# A nanobody against a Chloroflexota toxin

The target was a toxin from Chloroflexota.

Target sequence: MEGFSEEELRRQILIFLKDFKELMGQGYYFVKEHHKNVQTLKNLGITSRIRDEIILSVAMEDYSSGPNPDEYHPGYYWIFGKNIDSNEIYIKLKIVTYNNGNDRAVCYSFHLSEYPLNYPLRR

Starting nanobody: EVQLVESGGGLVQPGRSLTLSCAASGFPVSSYIMGWYRQAPGKQRELVAAIGGPFIMYADSVKGRFTISRDNAKNSIYLQMNSLRPEDTALYYCAASRGWRTPEYWGQGTQVTVSS

A model of the two together, with the target as the first chain:
């Protein structure tokens, strides 16, 4: 983020979100079924379909950080936040390219944030 | 056909410098997120530096010592590695992707060995 104009950062976020959501619409999308992700759906009383609709609604004002280098695998992830019934939800998204050239939209995290998130693009 | 060819690796003493080069063909480096990754024996491949548009980022372990740069006219990227340490010993790869995502193109790598 440092050294970037806000205009350029906003453009990169829009490109990422457009690409991510296109992959979701094409069915090239999945969510990691980690314990926190599964428990969050139960605690909020929502289905996986509602979770995916919330992810589709992620917008510029929900941006928290990124692009962030992934520490364990090539590529970059992005962090967004959403408030649902006064719960702040941590959302970590990545677009992954596999060896066959196919892209997948992957939601790594959809769970209660352990710390307040920053929203640097909110005015 | 897309090709990434790294060069400039070698054996150097600690504290010395090397410059790595990556010549790209089949696409313009100006339109891609270009990166340097490295892999030491028994470890995962890790990002060293990336450049895309105005964005430049470095791994914490190399900040202040390494500099990534891009030459659009030569369709190449470079990694200036100063104050080299034995832990920088690795196979260094050039990588390219169309966005901030998993790279889709990789070079064969160039070996850097830092040893007394």
């Amino acid at each position: 983020m440092e050294g970037f104009s806000e205009e350029e950062l906003r453009r990169q976020i829009l490109i990422f979100l457009k690409d991510f959501k296109e992959l979701m619409g094409q069915g090239y999308y999945f969510v990691k079924e980690h314990h926190k992700n599964v428990q969050t759906l139960k605690n909020l009383g929502i289905t996986s379909r509602i979770r995916d609709e919330i992810i589709l609604s992620v917008a510029m004002e929900d941006y928290s950080s990124g692009p962030n280098p992934d520490e364990y695998h090539p590529g970059y992830y992005w962090i967004f936040g959403k408030n649902i019934d006064s719960n702040e939800i941590y959302i970590k998204l990545k677009i992954v390219t596999y060896n066959n050239g196919n892209d997948r939209a992957v939601c790594y995290s959809f769970h209660l944030s352990e710390y307040p998130l920053n929203y640097p693009l909110r005015r | 056909e897309v090709q990434l060819v790294e060069s400039g690796g070698g054996l150097v003493q600690p504290g010395r410098s090397l410059t790595l080069s990556c010549a790209a063909s089949g696409f313009p480096v100006s339109s891609y997120i270009m990166g340097w990754y490295r892999q030491a024996p028994g470890k995962q491949r890790e990002l060293v530096a990336a450049i895309g548009g105005p964005f430049i980022m470095y791994a914490d372990s190399v900040k202040g010592r390494f500099t990534i740069s891009r030459d659009n006219a030569k369709n190449s990227i470079y990694l200036q590695m100063n104050s080299l340490r034995p832990e920088d010993t690795a196979l260094y790869y050039c990588a390219a992707s169309r966005g901030w995502r998993t790279p889709e193109y990789w070079g064969q790598g160039t070996q850097v060995t830092v040893s007394s």

Every structure and every effect on binding described here came from computation, and none from a laboratory measurement.

## The target's loops and strands

The first variant took binder methionine 57 to asparagine. The methionine, in CDR2, rested against target Pro69 and Tyr76. This mutation greatly weakened predicted binding, and the starting design remained the current lead. The variant could not be placed reliably on the target. A short, polar amide was probably a poor substitute for a flexible, greasy chain lying against those rings.

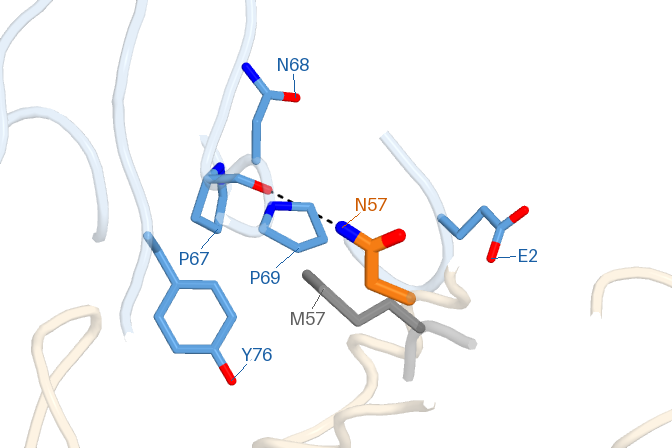
Binder methionine 57 to asparagine, with the old side chain gray, the new one orange, and target residues including Pro67, Pro69 and Tyr76 blue. Only one of the repeated predictions is pictured each time, with dashes for its possible hydrogen bonds; some don't hold up in repeat predictions, and the text doesn't count them.

Next came threonine 102 to serine, in the binder's CDR3. The threonine paired backbone to backbone with target Ile95, touched Val96 and Thr97, and hydrogen bonded to Thr97 through its own backbone. In this binder, the mutation boosted predicted binding, and the variant became the current lead. Serine kept the Ile95 pairing and the Val96 contact, and its hydroxyl bonded to the backbone of Thr97. Binder Trp100 also gained a backbone hydrogen bond to target Trp78. Shedding a methyl group may have let the loop settle more closely along the strand.

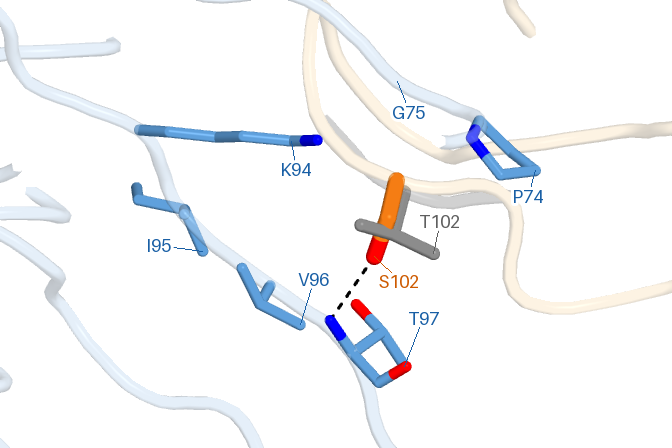
Binder threonine 102 to serine, beside target Ile95, Val96 and Thr97.

The binder was then changed by taking arginine 101 to glycine. This CDR3 arginine formed salt bridges with target Asp19 and Asp103 and leaned on Ile95. What followed was a severe loss of predicted binding. No dependable complex emerged, plausibly because glycine removed both charge and packing while making the loop floppier.

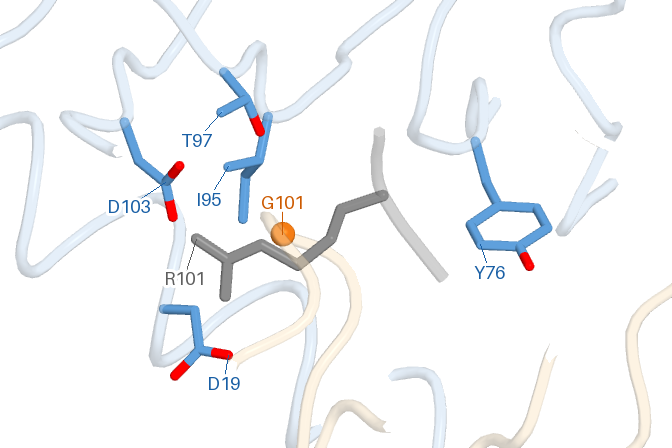
Binder arginine 101 to glycine, with target Asp19, Ile95 and Asp103.

## The target's N-terminal loop

Two CDR2 mutations came together, phenylalanine 55 to glycine and tyrosine 58 to arginine. The phenylalanine lay against target Glu2, Gly3 and Phe4, while the tyrosine had no lasting partner. Swapped into the current lead, the pair improved modelled binding, and both were carried forward. Gly55 only grazed the target, but Arg58 formed a salt bridge with target Glu2, and binder Trp100 reached target Met1. The new charge pair, the reduced bulk or both could have helped; this variant did not separate them.

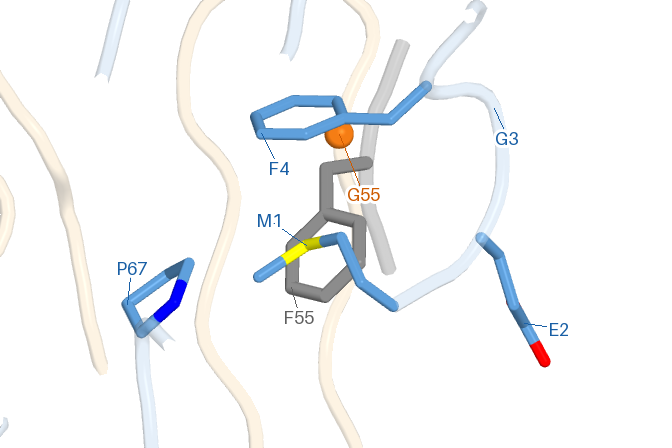
Binder phenylalanine 55 to glycine, beside target Met1, Glu2, Gly3 and Phe4.

It was isoleucine 56 to glycine that was evaluated next, at a CDR2 position whose backbone hydrogen bonded to that of target Glu2. The result was predicted to be a far looser binder than the current lead, and it had no well-defined position on the target. Glycine can make the same backbone bond, so the branched side chain may have served to hold this stretch in shape.

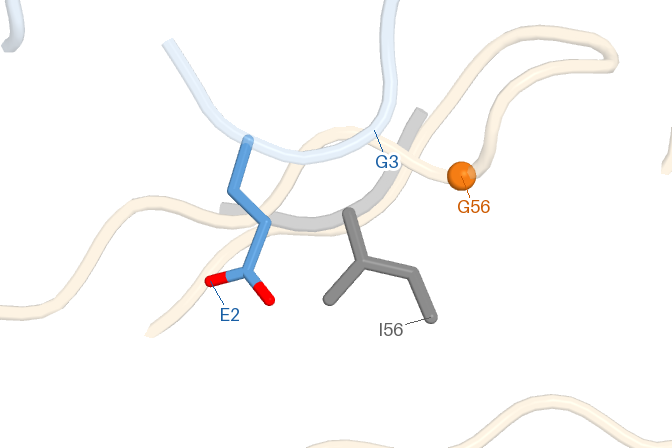
Binder isoleucine 56 to glycine, near target Glu2 and Gly3.

## The target's prolines and the neighbouring strands

Proline 103 to alanine altered a CDR3 residue that sat against target Pro74. This mutation in the binder sharply weakened computed binding. There was no trustworthy arrangement from which to read new contacts. Proline probably contributed both a ring to pack with and a stiff backbone, and alanine offered neither.

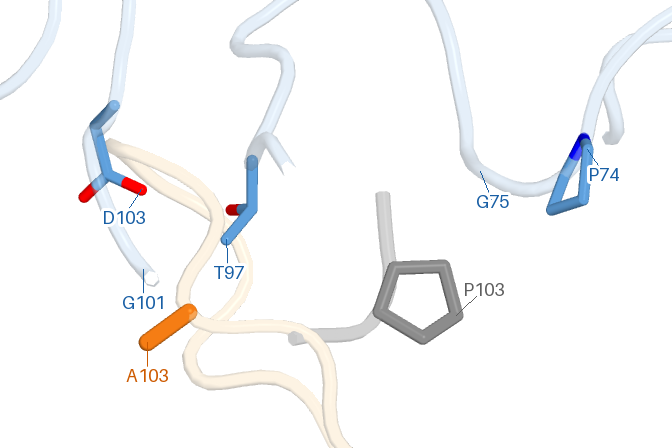
Binder proline 103 to alanine, with the variant laid onto the earlier design's pose near target Pro74 and Gly75.

Another variant took binder arginine 101 to asparagine, replacing the side chain that bridged to target Asp19 and Asp103 and touched Ile95. In this binder, the mutation reduced predicted binding. Asparagine still met Ile95, but the salt bridges were gone. That suggested that packing did only part of the job, and that this acidic patch suited a long, positive side chain.

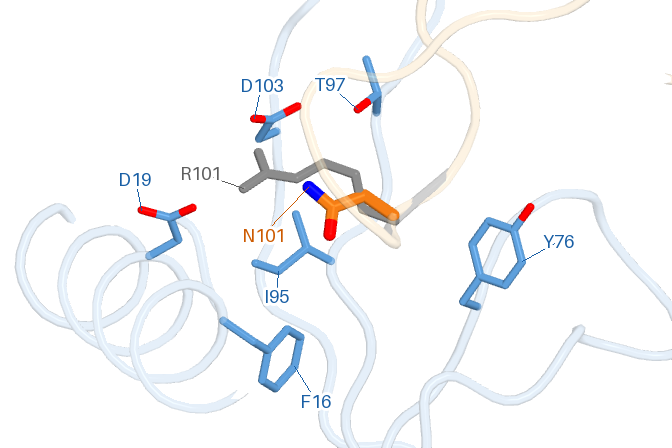
Binder arginine 101 to asparagine, with target Asp19, Ile95, Thr97 and Asp103.

The binder was next changed by taking serine 102 to methionine. The serine ran along target Ile95, Val96 and Thr97, hydrogen bonding to the strand. The consequence for predicted binding was a large impairment, and the model found no convincing way to dock the variant. With the backbones so close, there was probably little room for a long side chain, which also lacked the hydroxyl.

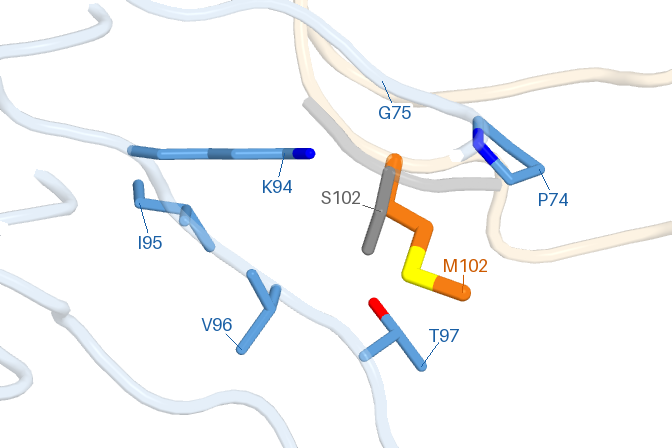
Binder serine 102 to methionine, beside target Lys94, Ile95, Val96 and Thr97.

Arginine 98 to lysine exchanged one positive residue for another in CDR3, where the arginine formed a salt bridge with target Asp103. Swapped into the current lead, it impaired modelled binding. Lysine found no consistent partner on the target. Charge alone was apparently insufficient, and reaching the aspartate may have required arginine's longer side chain and broad guanidinium group.

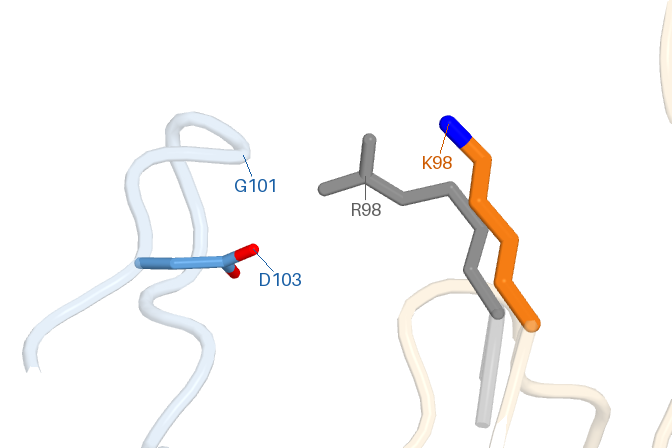
Binder arginine 98 to lysine, near target Gly101 and Asp103.

It was then the turn of binder methionine 57 to glutamine. In the current lead, the methionine nestled among target Met1, Pro67, Pro69 and Tyr76. The variant was predicted to bind far more loosely, and its placement was uncertain. Because glutamine is roughly as long as methionine, this result, together with the earlier asparagine, pointed to a need for hydrophobic character.

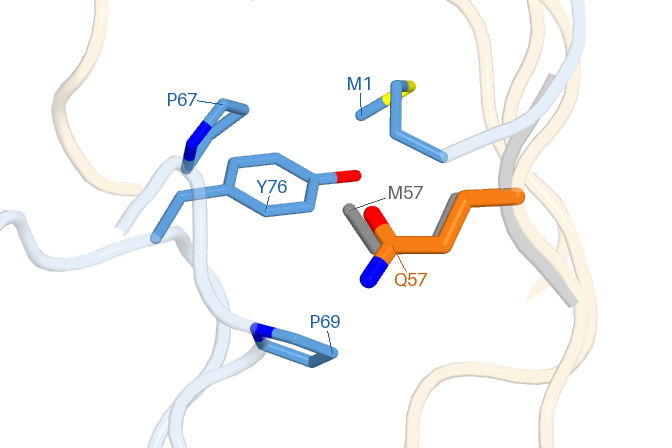
Binder methionine 57 to glutamine, with the variant laid onto the earlier design's pose among target Met1, Pro67, Pro69 and Tyr76.

## Along the target's helix

Glycine 53 to proline changed a CDR2 residue that had no regular contact with the target. This mutation strengthened predicted binding, and the variant became the current lead. Pro53 lay against target Glu8 and Gln12, and binder Pro54 gained contact with target Met1 and Leu9, although binder Trp100 lost target Phe4. The ring probably supplied a surface to meet the helix while stiffening the turn.

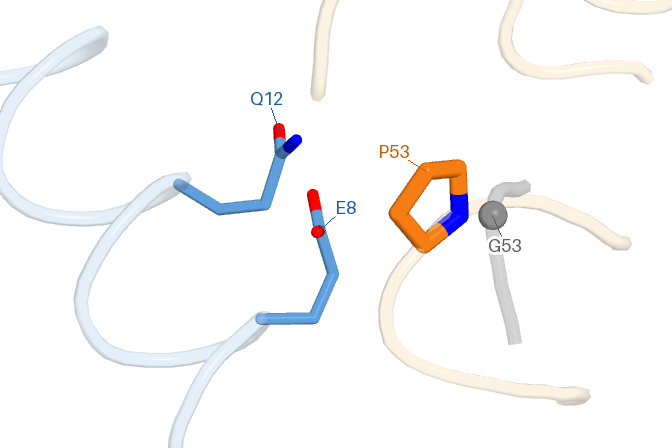
Binder glycine 53 to proline, with the old binder laid onto the new pose beside target Glu8 and Gln12.

In CDR3, glycine 99 to asparagine added a side chain at another position without a stable target contact. In this binder, the mutation boosted computed binding and was carried forward. Asn99 touched target Ile15 and hydrogen bonded to Asp19, so a small amide seemed to suit this partly greasy, partly acidic face of the helix. Nearby, binder Arg101 gained a hydrogen bond to target Thr97, while binder Glu104 left Thr97 and came close to the like charge of target Asp103.

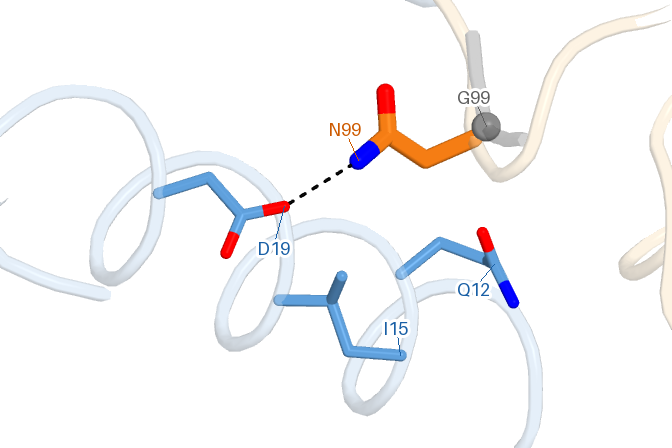
Binder glycine 99 to asparagine, with target Gln12, Ile15 and Asp19.

The binder was then changed by taking tryptophan 100 to phenylalanine. This CDR3 tryptophan contacted target Met1, Gln12, Pro67, Tyr76 and Trp78, with a backbone hydrogen bond to Trp78. What followed was a steep fall in predicted binding. Phenylalanine kept most of those neighbours but traded Met1 for Phe4, and the hydrogen bond disappeared. Binder Pro53 also lost its hold on the helix. The smaller ring probably filled the space less well, and contacts gained elsewhere did not compensate.

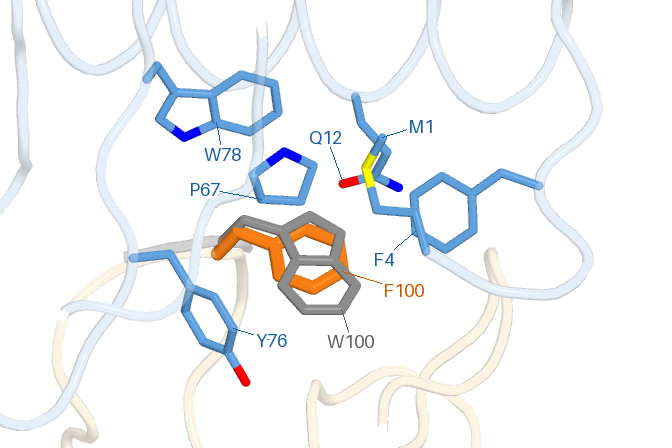
Binder tryptophan 100 to phenylalanine, among target Met1, Phe4, Gln12, Pro67, Tyr76 and Trp78.

Asparagine 99 to isoleucine arrived together with arginine 101 to valine. Binder Asn99 had engaged target Ile15 and Asp19, and binder Arg101 had engaged target Ile95, Thr97 and Asp103. Swapped into the current lead, the pair severely impaired modelled binding. Both new residues still touched the target, but the polar bonds of the old ones vanished, as did the salt bridge from binder Arg98 to target Asp103. Hydrophobic side chains probably served this acidic region poorly, though neither mutation could be blamed alone.

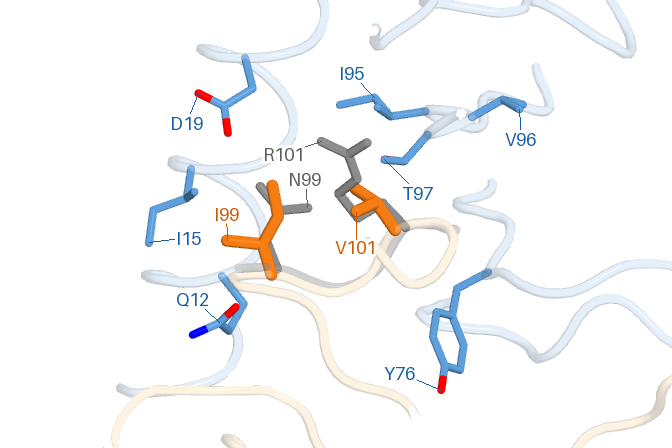
Binder asparagine 99 to isoleucine and arginine 101 to valine, with target Ile15, Asp19, Ile95 and Thr97.

## The CDR2 contacts and the strand edge

It was binder glycine 55 to leucine that came under evaluation next. The glycine only brushed target Met1, Glu2 and Gly3. The variant was predicted to be a looser binder than the current lead. Leucine reached target Phe4 and Pro67, but binder Pro53 lost target Gln12, and binder Pro54 lost target Met1 and its backbone bond to Ser5. Bulk here seemed to unseat the turn, consistent with the earlier variant that had removed phenylalanine.

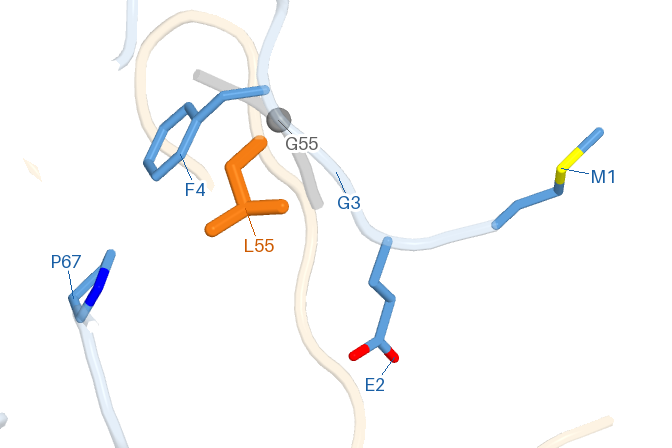
Binder glycine 55 to leucine, near target Met1, Glu2, Phe4 and Pro67.

Methionine 57 to valine was paired with asparagine 99 to histidine. The methionine touched target Met1, Pro67, Pro69 and Tyr76, and the asparagine met target Ile15 and Asp19. Together these binder mutations greatly weakened predicted binding. Valine lost Pro67 and Tyr76, while histidine only skimmed Ile15 and made no bond to Asp19. Binder Arg98 lost its salt bridge, although binder Arg101 gained one with target Asp19. Valine may have been too short and histidine too bulky, but their effects were not separated.

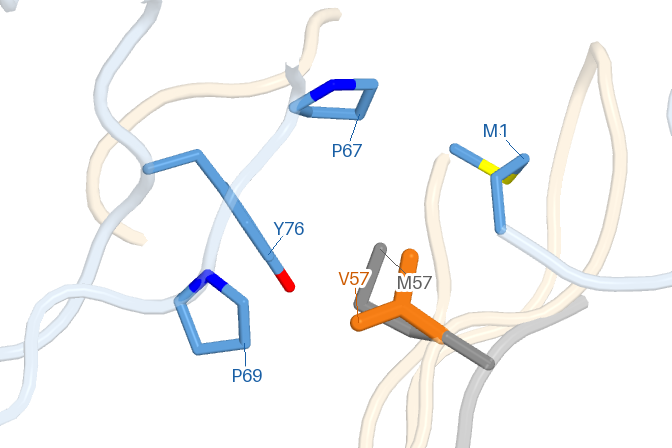
Binder methionine 57 to valine, among target Met1, Pro67, Pro69 and Tyr76.

Proline 54 to leucine replaced a CDR2 residue that touched target Met1, Phe4, Ser5, Glu8 and Leu9 and paired with the backbone of Ser5. In this binder, the mutation sharply reduced computed binding. Leucine kept most of that packing and added target Gln12 and Pro67, but lost Ser5. The packing alone did not explain so large a drop; proline's fixed geometry and the backbone bond may have mattered more.

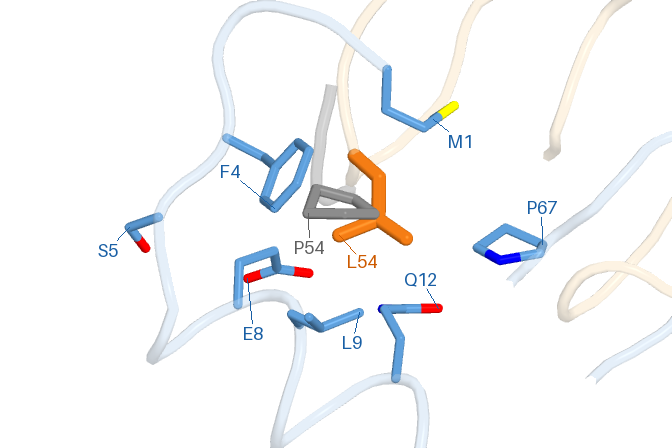
Binder proline 54 to leucine, with target Met1, Phe4, Ser5, Glu8, Leu9 and Gln12.

The binder was also changed by taking serine 102 to leucine, where the serine bonded to the backbones of target Ile95 and Thr97 and touched Val96. A large impairment of predicted binding followed. Leucine contacted only Thr97, and the nanobody shifted, with its framework Tyr37 leaving target Pro74 and Gly75. As with methionine, a large side chain seemed incompatible with close pairing along the strand.

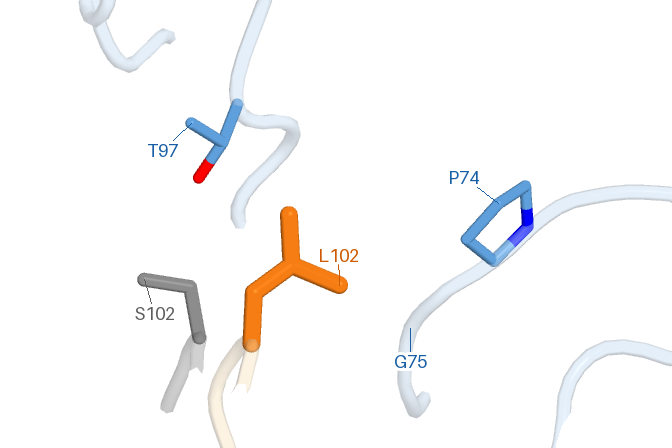
Binder serine 102 to leucine, with the old binder laid onto the new pose near target Pro74, Gly75 and Thr97.

It was isoleucine 56 to histidine that was evaluated next, at the binder position paired with the backbone of target Glu2. The result was predicted to bind far more loosely than the current lead. Histidine made only glancing contact with target Glu2, Gly3 and Phe4, the backbone bond was lost, and binder Pro53 left the helix. Taken with the glycine variant, this suggested that isoleucine supported the shape of CDR2.

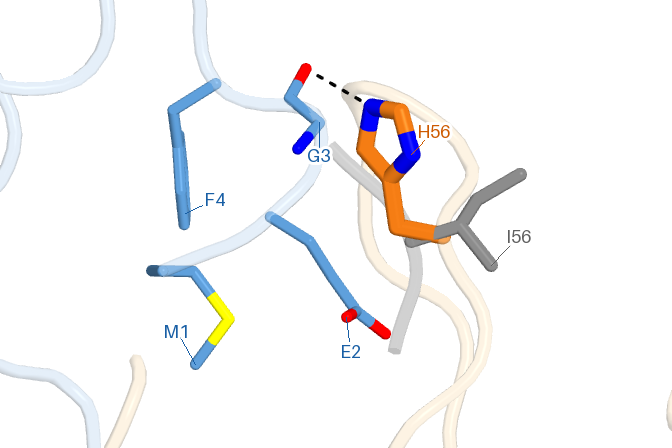
Binder isoleucine 56 to histidine, beside target Met1, Glu2, Gly3 and Phe4.

## The whole interface

The best design overall carried glycine 53 to proline, phenylalanine 55 to glycine, tyrosine 58 to arginine, glycine 99 to asparagine and threonine 102 to serine. It was predicted to bind far better than the starting nanobody, and its interface was modelled with confidence.

Final nanobody: EVQLVESGGGLVQPGRSLTLSCAASGFPVSSYIMGWYRQAPGKQRELVAAIGPPGIMRADSVKGRFTISRDNAKNSIYLQMNSLRPEDTALYYCAASRNWRSPEYWGQGTQVTVSS

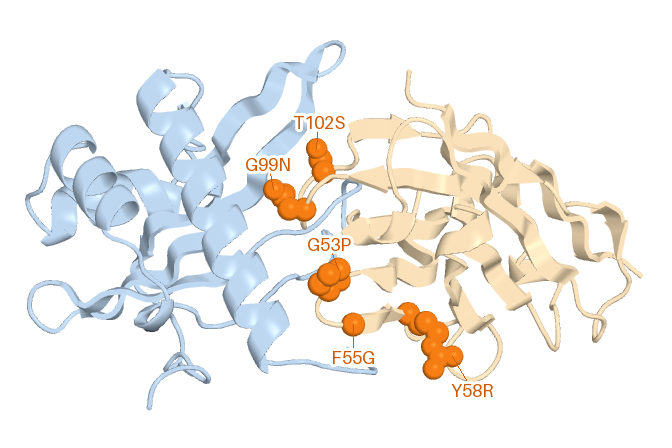
The whole final complex, with the target pale blue, the binder pale orange and the side chains that differ from the start as orange spheres.

So what did this target want from a binder? In CDR2, the predictions favored prolines at 53 and 54 against the target's helix and N-terminal loop, followed by glycine at 55 and isoleucine at 56. They favored a long, hydrophobic methionine at 57, against target Pro67, Pro69 and Tyr76. Arginine at 58 paired with target Glu2, although its contribution was never isolated.

In CDR3, they favored arginines at 98 and 101 facing target Asp103, a small amide at 99 for target Asp19, and the full tryptophan ring at 100. A small serine at 102 suited the pairing with the target's strand, and proline at 103 joined framework Tyr37 and Trp106 around target Pro74.

The predictions argued against polar residues at binder position 57, bulk at 55 or 102, loss of either CDR3 arginine, and replacement of the residues that seemed to shape the loops, Pro54, Ile56 and Pro103. Extra packing was not favored when it came at the cost of a backbone hydrogen bond to the target.